Designing a minibinder against a Bacteriovorax response regulatory domain

The starting design is a helical minibinder of 77 residues, set against a response regulatory domain-containing protein from an unclassified Bacteriovorax. The target sequence may be just one domain of that protein. Every structure and outcome here is a computer's prediction, and none comes from a laboratory measurement.

Target: MNVLVVDDEKDLADMLEEEIESRFMCRVDTASNGLDAFIMCQKHPYDLIISDHEMPIMKGSALIIGIRTRENLNQKTPIFMVTAFSADGLDSLPELDGVTFFKKPFKMEEFLRSIGKIIA

Starting design: HHHHHHHLSEEEEEVIERFKQNKDINLEFLKRLLELLEEMIEEGKKNKKKYRKLKEDFVDEAIDLLKKVIEFKEENQ

Predicted structure:
């Protein structure tokens, strides 16, 4: 099982990697911006992608639109989008179908249970 | 009067340099990535709300970054 965590806040990315790997039998890759994450998604299939929206170079919604484009290994991969703001307007785009939105702040145990439903 | 120079963030510059120096980053792969991003923008023009979102989400900046790396790799083949 392989999980990608995309977040420019290193402390949060490190915490998620540690919590996910300690709870699940999986490998966690991390990316600190949308372009790196997009490249990783072109090269590697993931079982789950967890992405923040607010990040440099390429924001999370543009990242998701890009990986849902044809000829992507992760075209149908489940995605959790984590954001401090409402996802209004994003849910009307067909590329974002099947994306689960989580609002910051979130309780870690509830988040991990949701991850378990996907990868466990 | 202001001439707005395109300012690369420190993070953008680091990504560009990493991509330029990495021999394992295939030129053909980068060109395919660029094509996908440009297609995403072009398709987005058909939907004003989607196009606005793509522009707000810095897709053009990612495109410009890829073009710089591709140009460098082509010159140093």
């Amino acid at each position: 099982m392989n999980v990608l965590v995309v977040d420019d806040e290193k402390d949060l990315a490190d915490m998620l990697e540690e919590e996910i790997e300690s709870r699940f039998m999986c490998r966690v890759d991390t990316a600190s911006n949308g372009l790196d994450a997009f490249i990783m998604c072109q090269k590697h299939p993931y079982d789950l992608i967890i992405s923040d929206h607010e990040m440099p170079i390429m924001k999370g919604s543009a990242l998701i639109i890009g990986i849902r484009t044809r000829e992507n290994l992760n075209q149908k991969t489940p995605i959790f989008m984590v954001t401090a703001f409402s996802a209004d307007g994003l849910d009307s785009l067909p590329e974002l179908d099947g994306v689960t939105f989580f609002k910051k702040p979130f309780k870690m145990e509830e988040f991990l249970r949701s991850i378990g439903k996907i990868i466990a | 009067h202001h001439h707005h120079h395109h300012h690369l963030s420190e993070e953008e510059e680091e990504v560009i340099e990493r991509f330029k120096q990495n021999k394992d980053i295939n030129l053909e792969f980068l060109k395919r990535l660029l094509e996908l991003l440009e297609e995403m923008i072009e398709e987005g023009k058909k939907n004003k709300k989607k196009y606005r979102k793509l522009k707000e989400d810095f897709v053009d900046e990612a495109i410009d970054l890829l073009k710089k790396v591709i140009e460098f790799k082509e010159e140093n083949q």

All four binder helices reach the target. The first lies along target Pro56, Ile57, Leu35 and Ile39, with binder Arg18 forming a salt bridge to target Asp36. The second covers target Phe38, Ile39, Met58 and Ile65. The third runs past target Ile65 and Leu90, pairing binder Lys50 with target Glu95 and hydrogen-bonding through binder Asp57 to the stretch from target Lys59 to Ala62. The fourth brings leucines against target Leu35 and Ile57. Each trial edits the binder and is compared with the working design, meaning the best design so far.

Trial 1. Should the binder carry K50L, its affinity for the target is predicted to hold steady. Lys50, in the third helix, forms a salt bridge with target Glu95, whereas leucine rests against target Ile65. A nonpolar contact seems to make up for the lost charge pair. The working design keeps lysine.

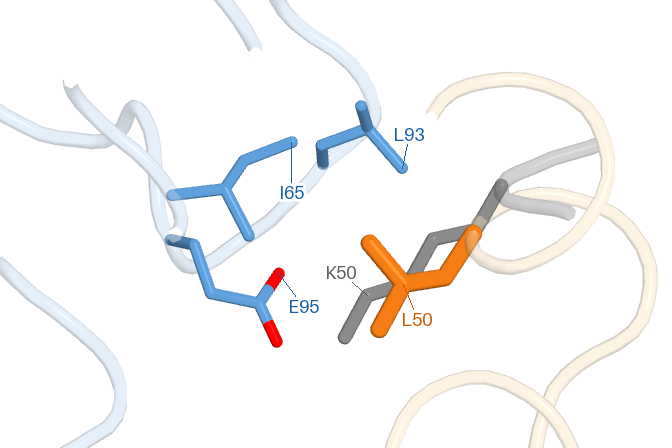
K50L near target Ile65, Leu93 and Glu95, with the old side chain in gray, the new one in orange and target residues in blue. In every panel, a dashed line is a polar contact in that particular model; a bond that most other predictions lack is treated as absent in the text.

Trial 2. The predicted outcome of E12Q for engagement of the target is no real change. Glutamate and glutamine at this first-helix position both lean on target Ile57, a contact that probably uses their shared carbon stem and needs no charge. Elsewhere, gains such as binder Tyr51 meeting target Leu93 come with losses such as the salt bridge from binder Lys50. The edit is not kept.

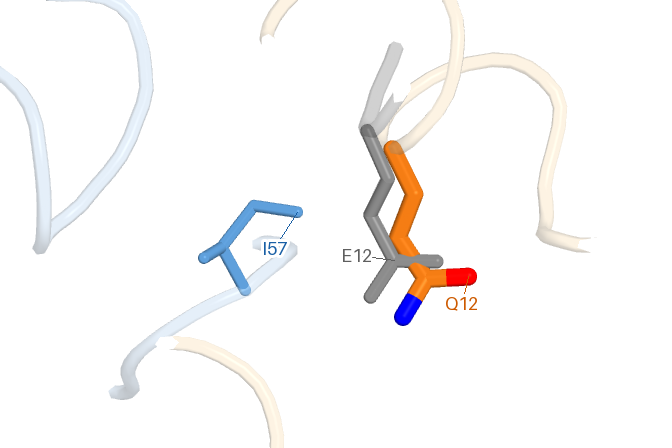
E12Q beside target Ile57.

Trial 3. When L37Y is introduced into the working design, modelled binding declines. Leu37, in the second helix, sits against target Phe38 and Met58, a hydrophobic pair well suited to an aliphatic side chain. The tyrosine variant cannot be placed reliably on the target, so it has no contacts to compare. A rigid ring with a polar tip plausibly fits this spot poorly, and leucine stays.

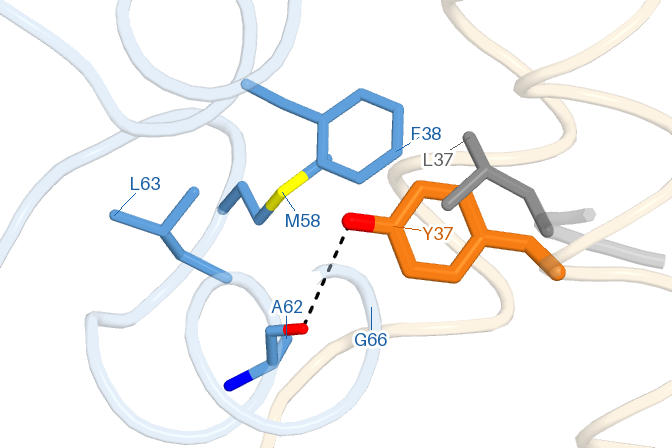
L37Y among target Phe38, Met58, Ala62, Leu63 and Gly66.

Trial 4. Next comes E11M, and predicted binding holds. Methionine touches target Pro56 from the first helix just as glutamate does, while binder Leu36 picks up contacts with target Phe38 and Arg70. Making position 11 more hydrophobic apparently earns little, and the working design is unchanged.

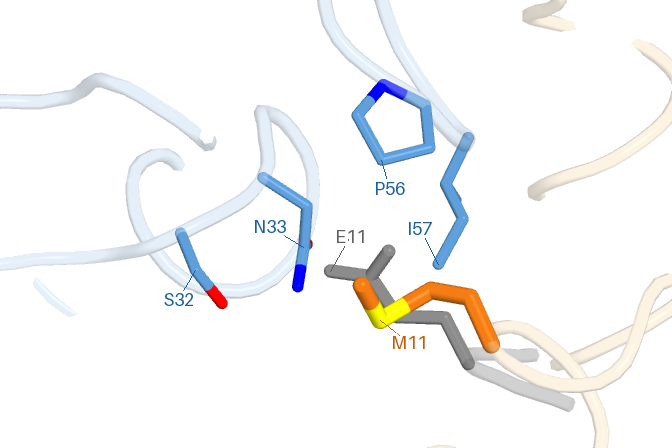
E11M with target Ser32, Asn33, Pro56 and Ile57.

Trial 5. For L36R, predicted affinity is down. Leu36, in the second helix, only grazes target Gln42, yet with arginine the position of the whole binder becomes uncertain. So light a contact does not explain the loss. One possibility is that a long, positive side chain is unwelcome near target Arg70. The edit is dropped.

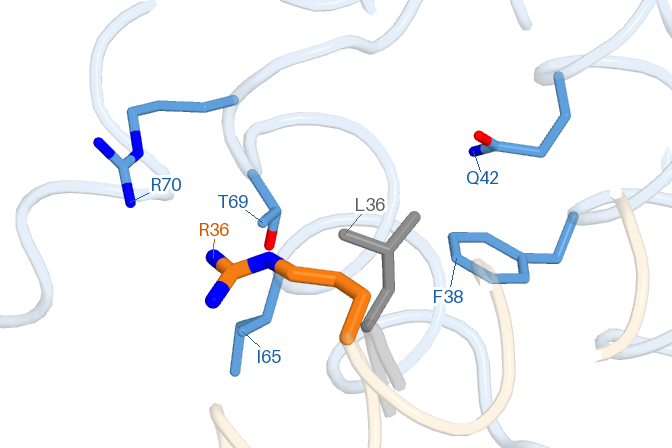
L36R laid onto the earlier design's pose, near target Phe38, Gln42, Ile65, Thr69 and Arg70.

Trial 6. Should the binder carry L65W, its affinity is expected to fall. Leu65 reaches from the fourth helix to target Leu35 and Ile57, and the tryptophan variant has no dependable placement. Both residues are hydrophobic, so the likely difficulty is size and shape, since an indole needs much more room than a leucine. Leu65 remains.

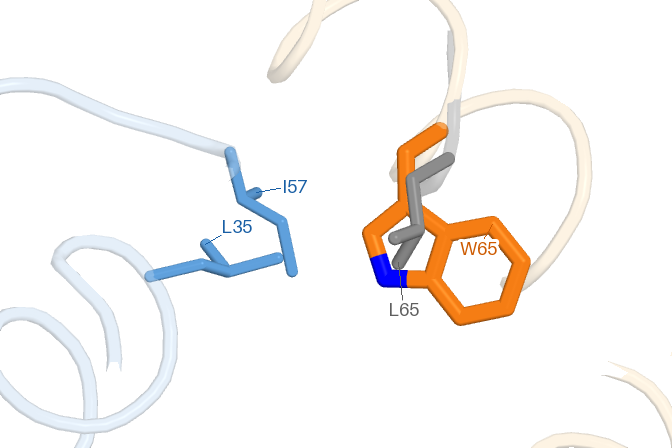
L65W laid onto the earlier design's pose, beside target Leu35 and Ile57.

Trial 7. The computed outcome of L37A is a loss. Alanine lacks the branched carbons with which Leu37 reaches target Phe38 and Met58, and the model no longer settles on a trustworthy arrangement. Together with the tyrosine result, this suggests that the site wants a medium-sized nonpolar side chain that fills the space without crowding it. Leucine is retained.

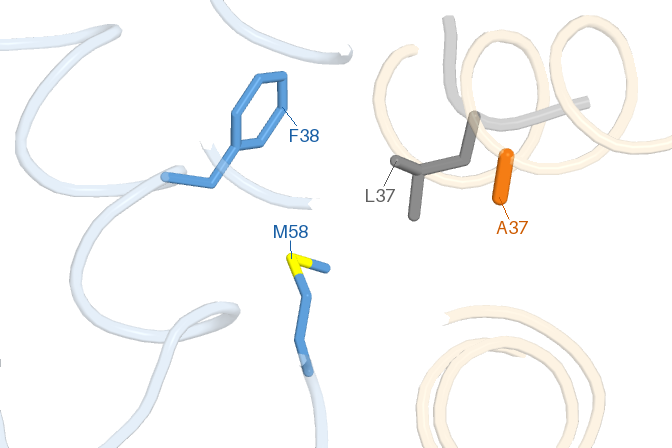
L37A facing target Phe38 and Met58.

Trial 8. When E43D is introduced, predicted binding stays level. Neither glutamate nor the shorter aspartate makes a lasting contact with the target from this second-helix position, although binder Lys50 gains some packing against target Glu95. Keeping the charge at a position with no direct role understandably changes little. The edit is not carried forward.

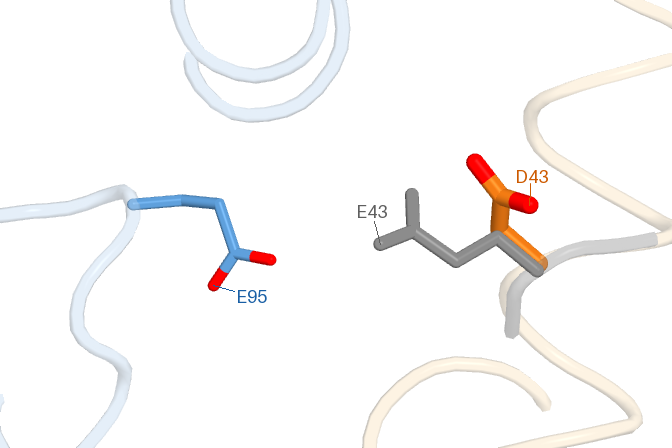
E43D with target Glu95.

Trial 9. The edit here is F58W, and modelled binding worsens. Phe58 lies in the loop after the third helix and leans against target Lys59. With tryptophan, the prediction gives no reliable binding arrangement. The loop may have little room for bulk, particularly as its neighbor, binder Asp57, comes close enough to the target to hydrogen-bond with its backbone. The working design stands.

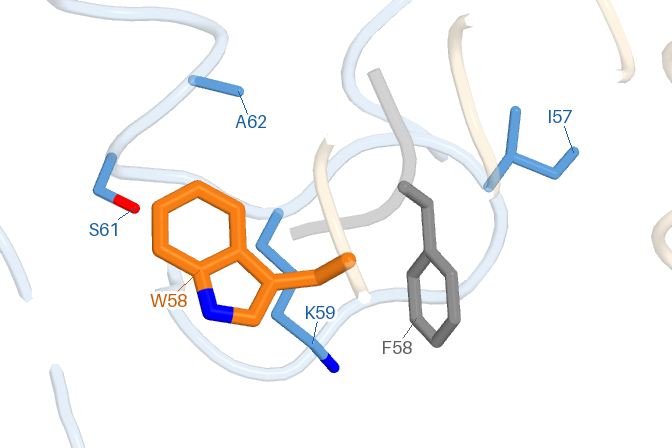
F58W near target Ile57, Lys59, Ser61 and Ala62.

Trial 10. For K50E, computed affinity is lower. The edit replaces the positive partner of target Glu95 with a second negative charge, and the binder's placement becomes doubtful. Since leucine is tolerated here, loss of the salt bridge alone is an unlikely cause. Repulsion between the two glutamates fits both results better. Lysine stays.

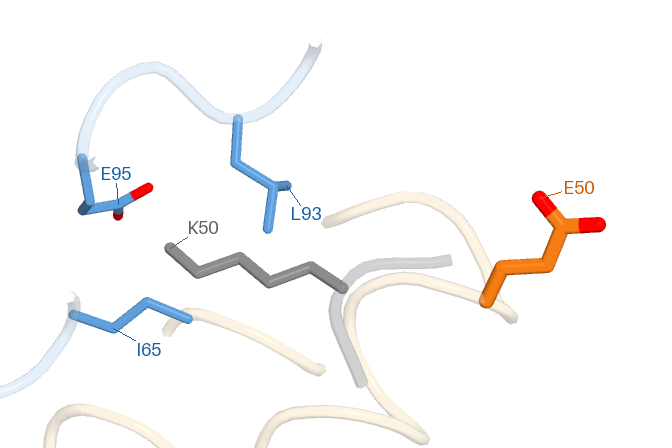
K50E laid onto the earlier design's pose, near target Ile65, Leu93 and Glu95.

Trial 11. Should the binder carry F19Y, its affinity is predicted to rise sharply. Phe19, in the first helix, rests on target Leu35 and Ile39. Tyrosine keeps those contacts, and also lies against target Asp36 and hydrogen-bonds to it. Farther away, binder Lys50 gains a contact with target Ile65. The benefit probably comes from matching a mixed surface, with the ring covering the nonpolar residues and the hydroxyl serving the acid beside them. This variant becomes the working design.

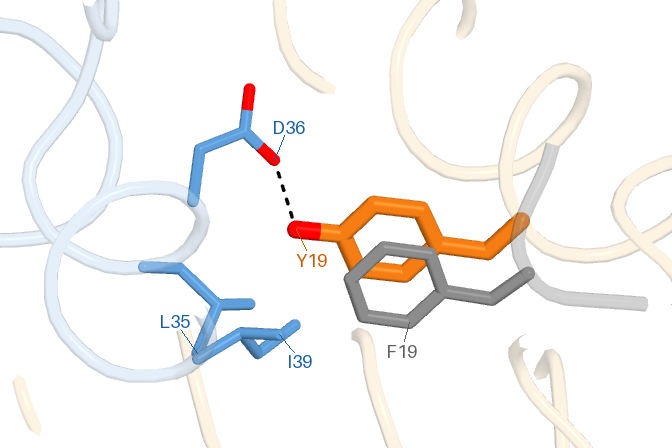
F19Y against target Leu35, Asp36 and Ile39.

Trial 12. The predicted outcome of D57N, made on the Tyr19 design, is a loss. Asp57, in the third helix, lies against target Lys59 and Ala62. It makes a backbone-to-backbone hydrogen bond with Lys59 and further hydrogen bonds to target Ser61 and the backbone of Ala62. Asparagine holds none of these consistently, and binder Tyr19, Lys50 and Leu54 lose packing against target Asp36, Ile65 and Ala62, respectively. As the two side chains are nearly the same size, the site seems to need the charged carboxylate, a stronger hydrogen-bond acceptor than an amide. Aspartate is kept.

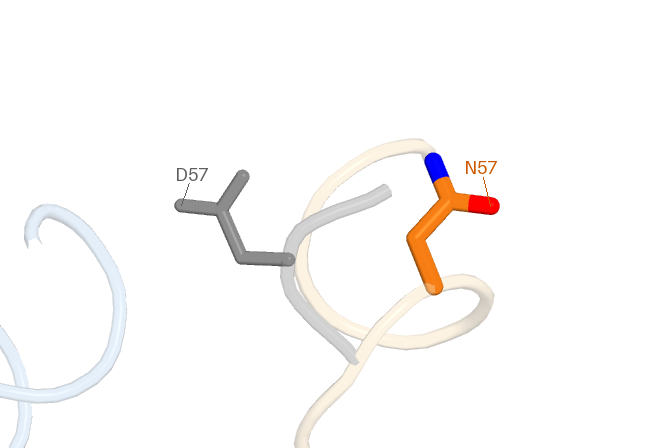
D57N with the old binder laid onto the new pose, where no target residue is close enough to be drawn.

Trial 13. When E39A is introduced, modelled binding is about the same. Glu39, in the second helix, forms a salt bridge with target Arg70, which alanine cannot replace. Binder Asp24 gains a backbone hydrogen bond to target Lys43, while binder Lys50 and Ala62 lose touch with target Ile65 and Met58. The salt bridge appears dispensable, as such pairs often are when water competes for the charges. The edit is not adopted.

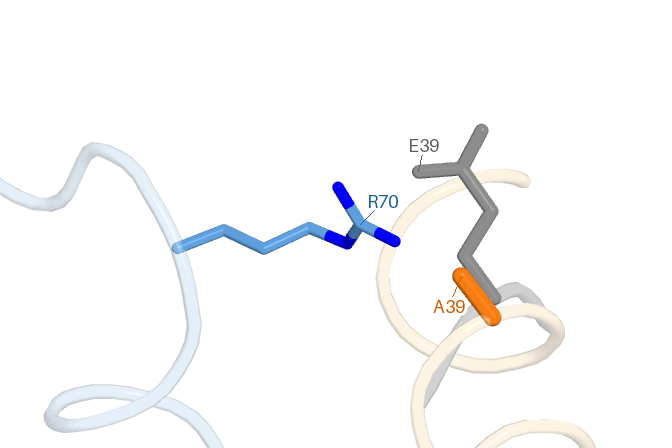
E39A opposite target Arg70.

Trial 14. We turn to R18L, for which predicted binding weakens. Arg18, in the first helix, forms a salt bridge with target Asp36, the acid that binder Tyr19 also engages. Leucine finds no stable partner on the target, and binder Lys50 loses its contact with target Ile65. This charge pair does seem to matter, perhaps because an aspartate partly covered by the binder needs a countercharge. Arginine remains.

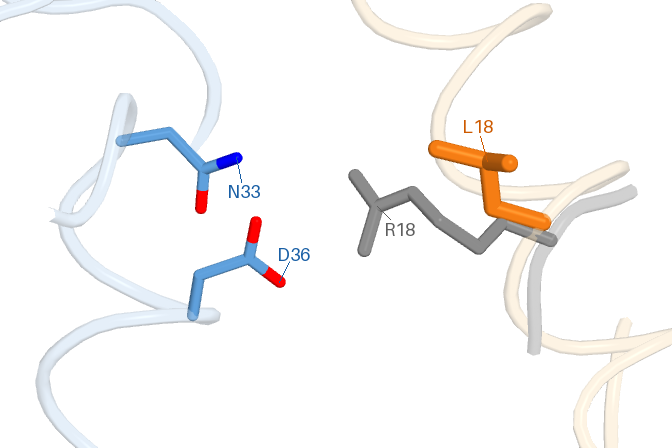
R18L near target Asn33 and Asp36.

Trial 15. For Y19W, predicted affinity is far lower. Tyr19 covers target Leu35 and Ile39 and hydrogen-bonds to target Asp36, while the tryptophan variant cannot be positioned with any certainty. Tryptophan lacks the hydroxyl, but so does phenylalanine, which sits on the target in the starting design. The wider double ring therefore probably adds a problem of fit. Tyrosine is retained.

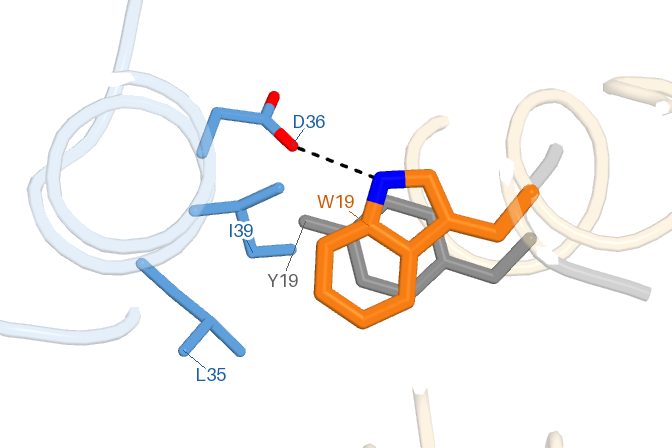
Y19W at target Leu35, Asp36 and Ile39.

Trial 16. Should the binder carry F58G, its affinity is expected to rise. The loop gives up the contact between its ring and target Lys59, and glycine only brushes target Ile57 and Met58. Binder Tyr19 loses its packing against target Asp36 but keeps the hydrogen bond. These contacts do not account for the gain. Given the loss with tryptophan, a reasonable inference is that less bulk, or glycine's freer backbone, lets the loop settle more comfortably. The edit is carried forward.

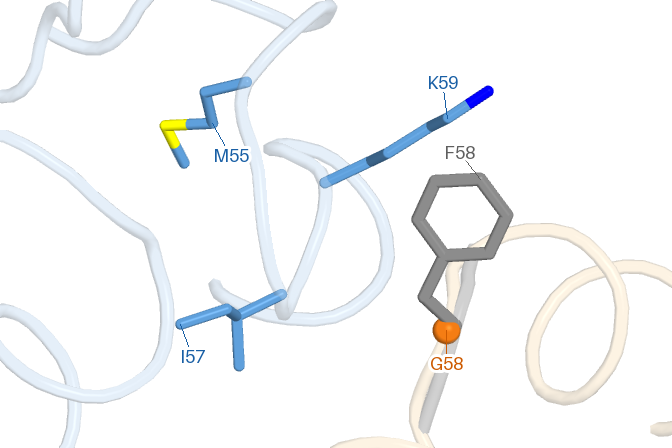
F58G near target Met55, Ile57 and Lys59.

The best design overall is F19Y/F58G, predicted to bind far better than the start and with a confidently modelled interface.

Final design: HHHHHHHLSEEEEEVIERYKQNKDINLEFLKRLLELLEEMIEEGKKNKKKYRKLKEDGVDEAIDLLKKVIEFKEENQ

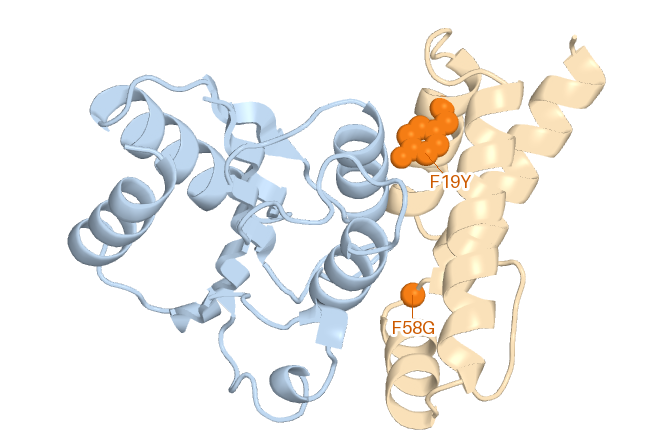
The whole final complex, with the target in pale blue, the binder in pale orange and the positions that differ from the start as orange spheres.

The predictions favor a binder that covers the target's hydrophobic surface with closely fitted side chains. Leucine suits binder position 37, against target Phe38 and Met58, and position 65, against target Leu35 and Ile57. Binder Val15, Phe29, Leu33, Met40, Leu54 and Leu66 extend this cover, though no trial tests them. The polar contacts that appear to count most are tyrosine at 19 and arginine at 18, both engaging target Asp36, and aspartate at 57, engaging target Lys59, Ser61 and Ala62. Glycine is preferred at 58, and position 50 accepts lysine or leucine. Positions 11, 12, 39 and 43 tolerate the edits tried.

The same predictions argue against tryptophan at binder positions 19, 58 and 65, tyrosine or alanine at 37, arginine at 36, an acid at 50 facing target Glu95, and removal of the charge at 18 or 57.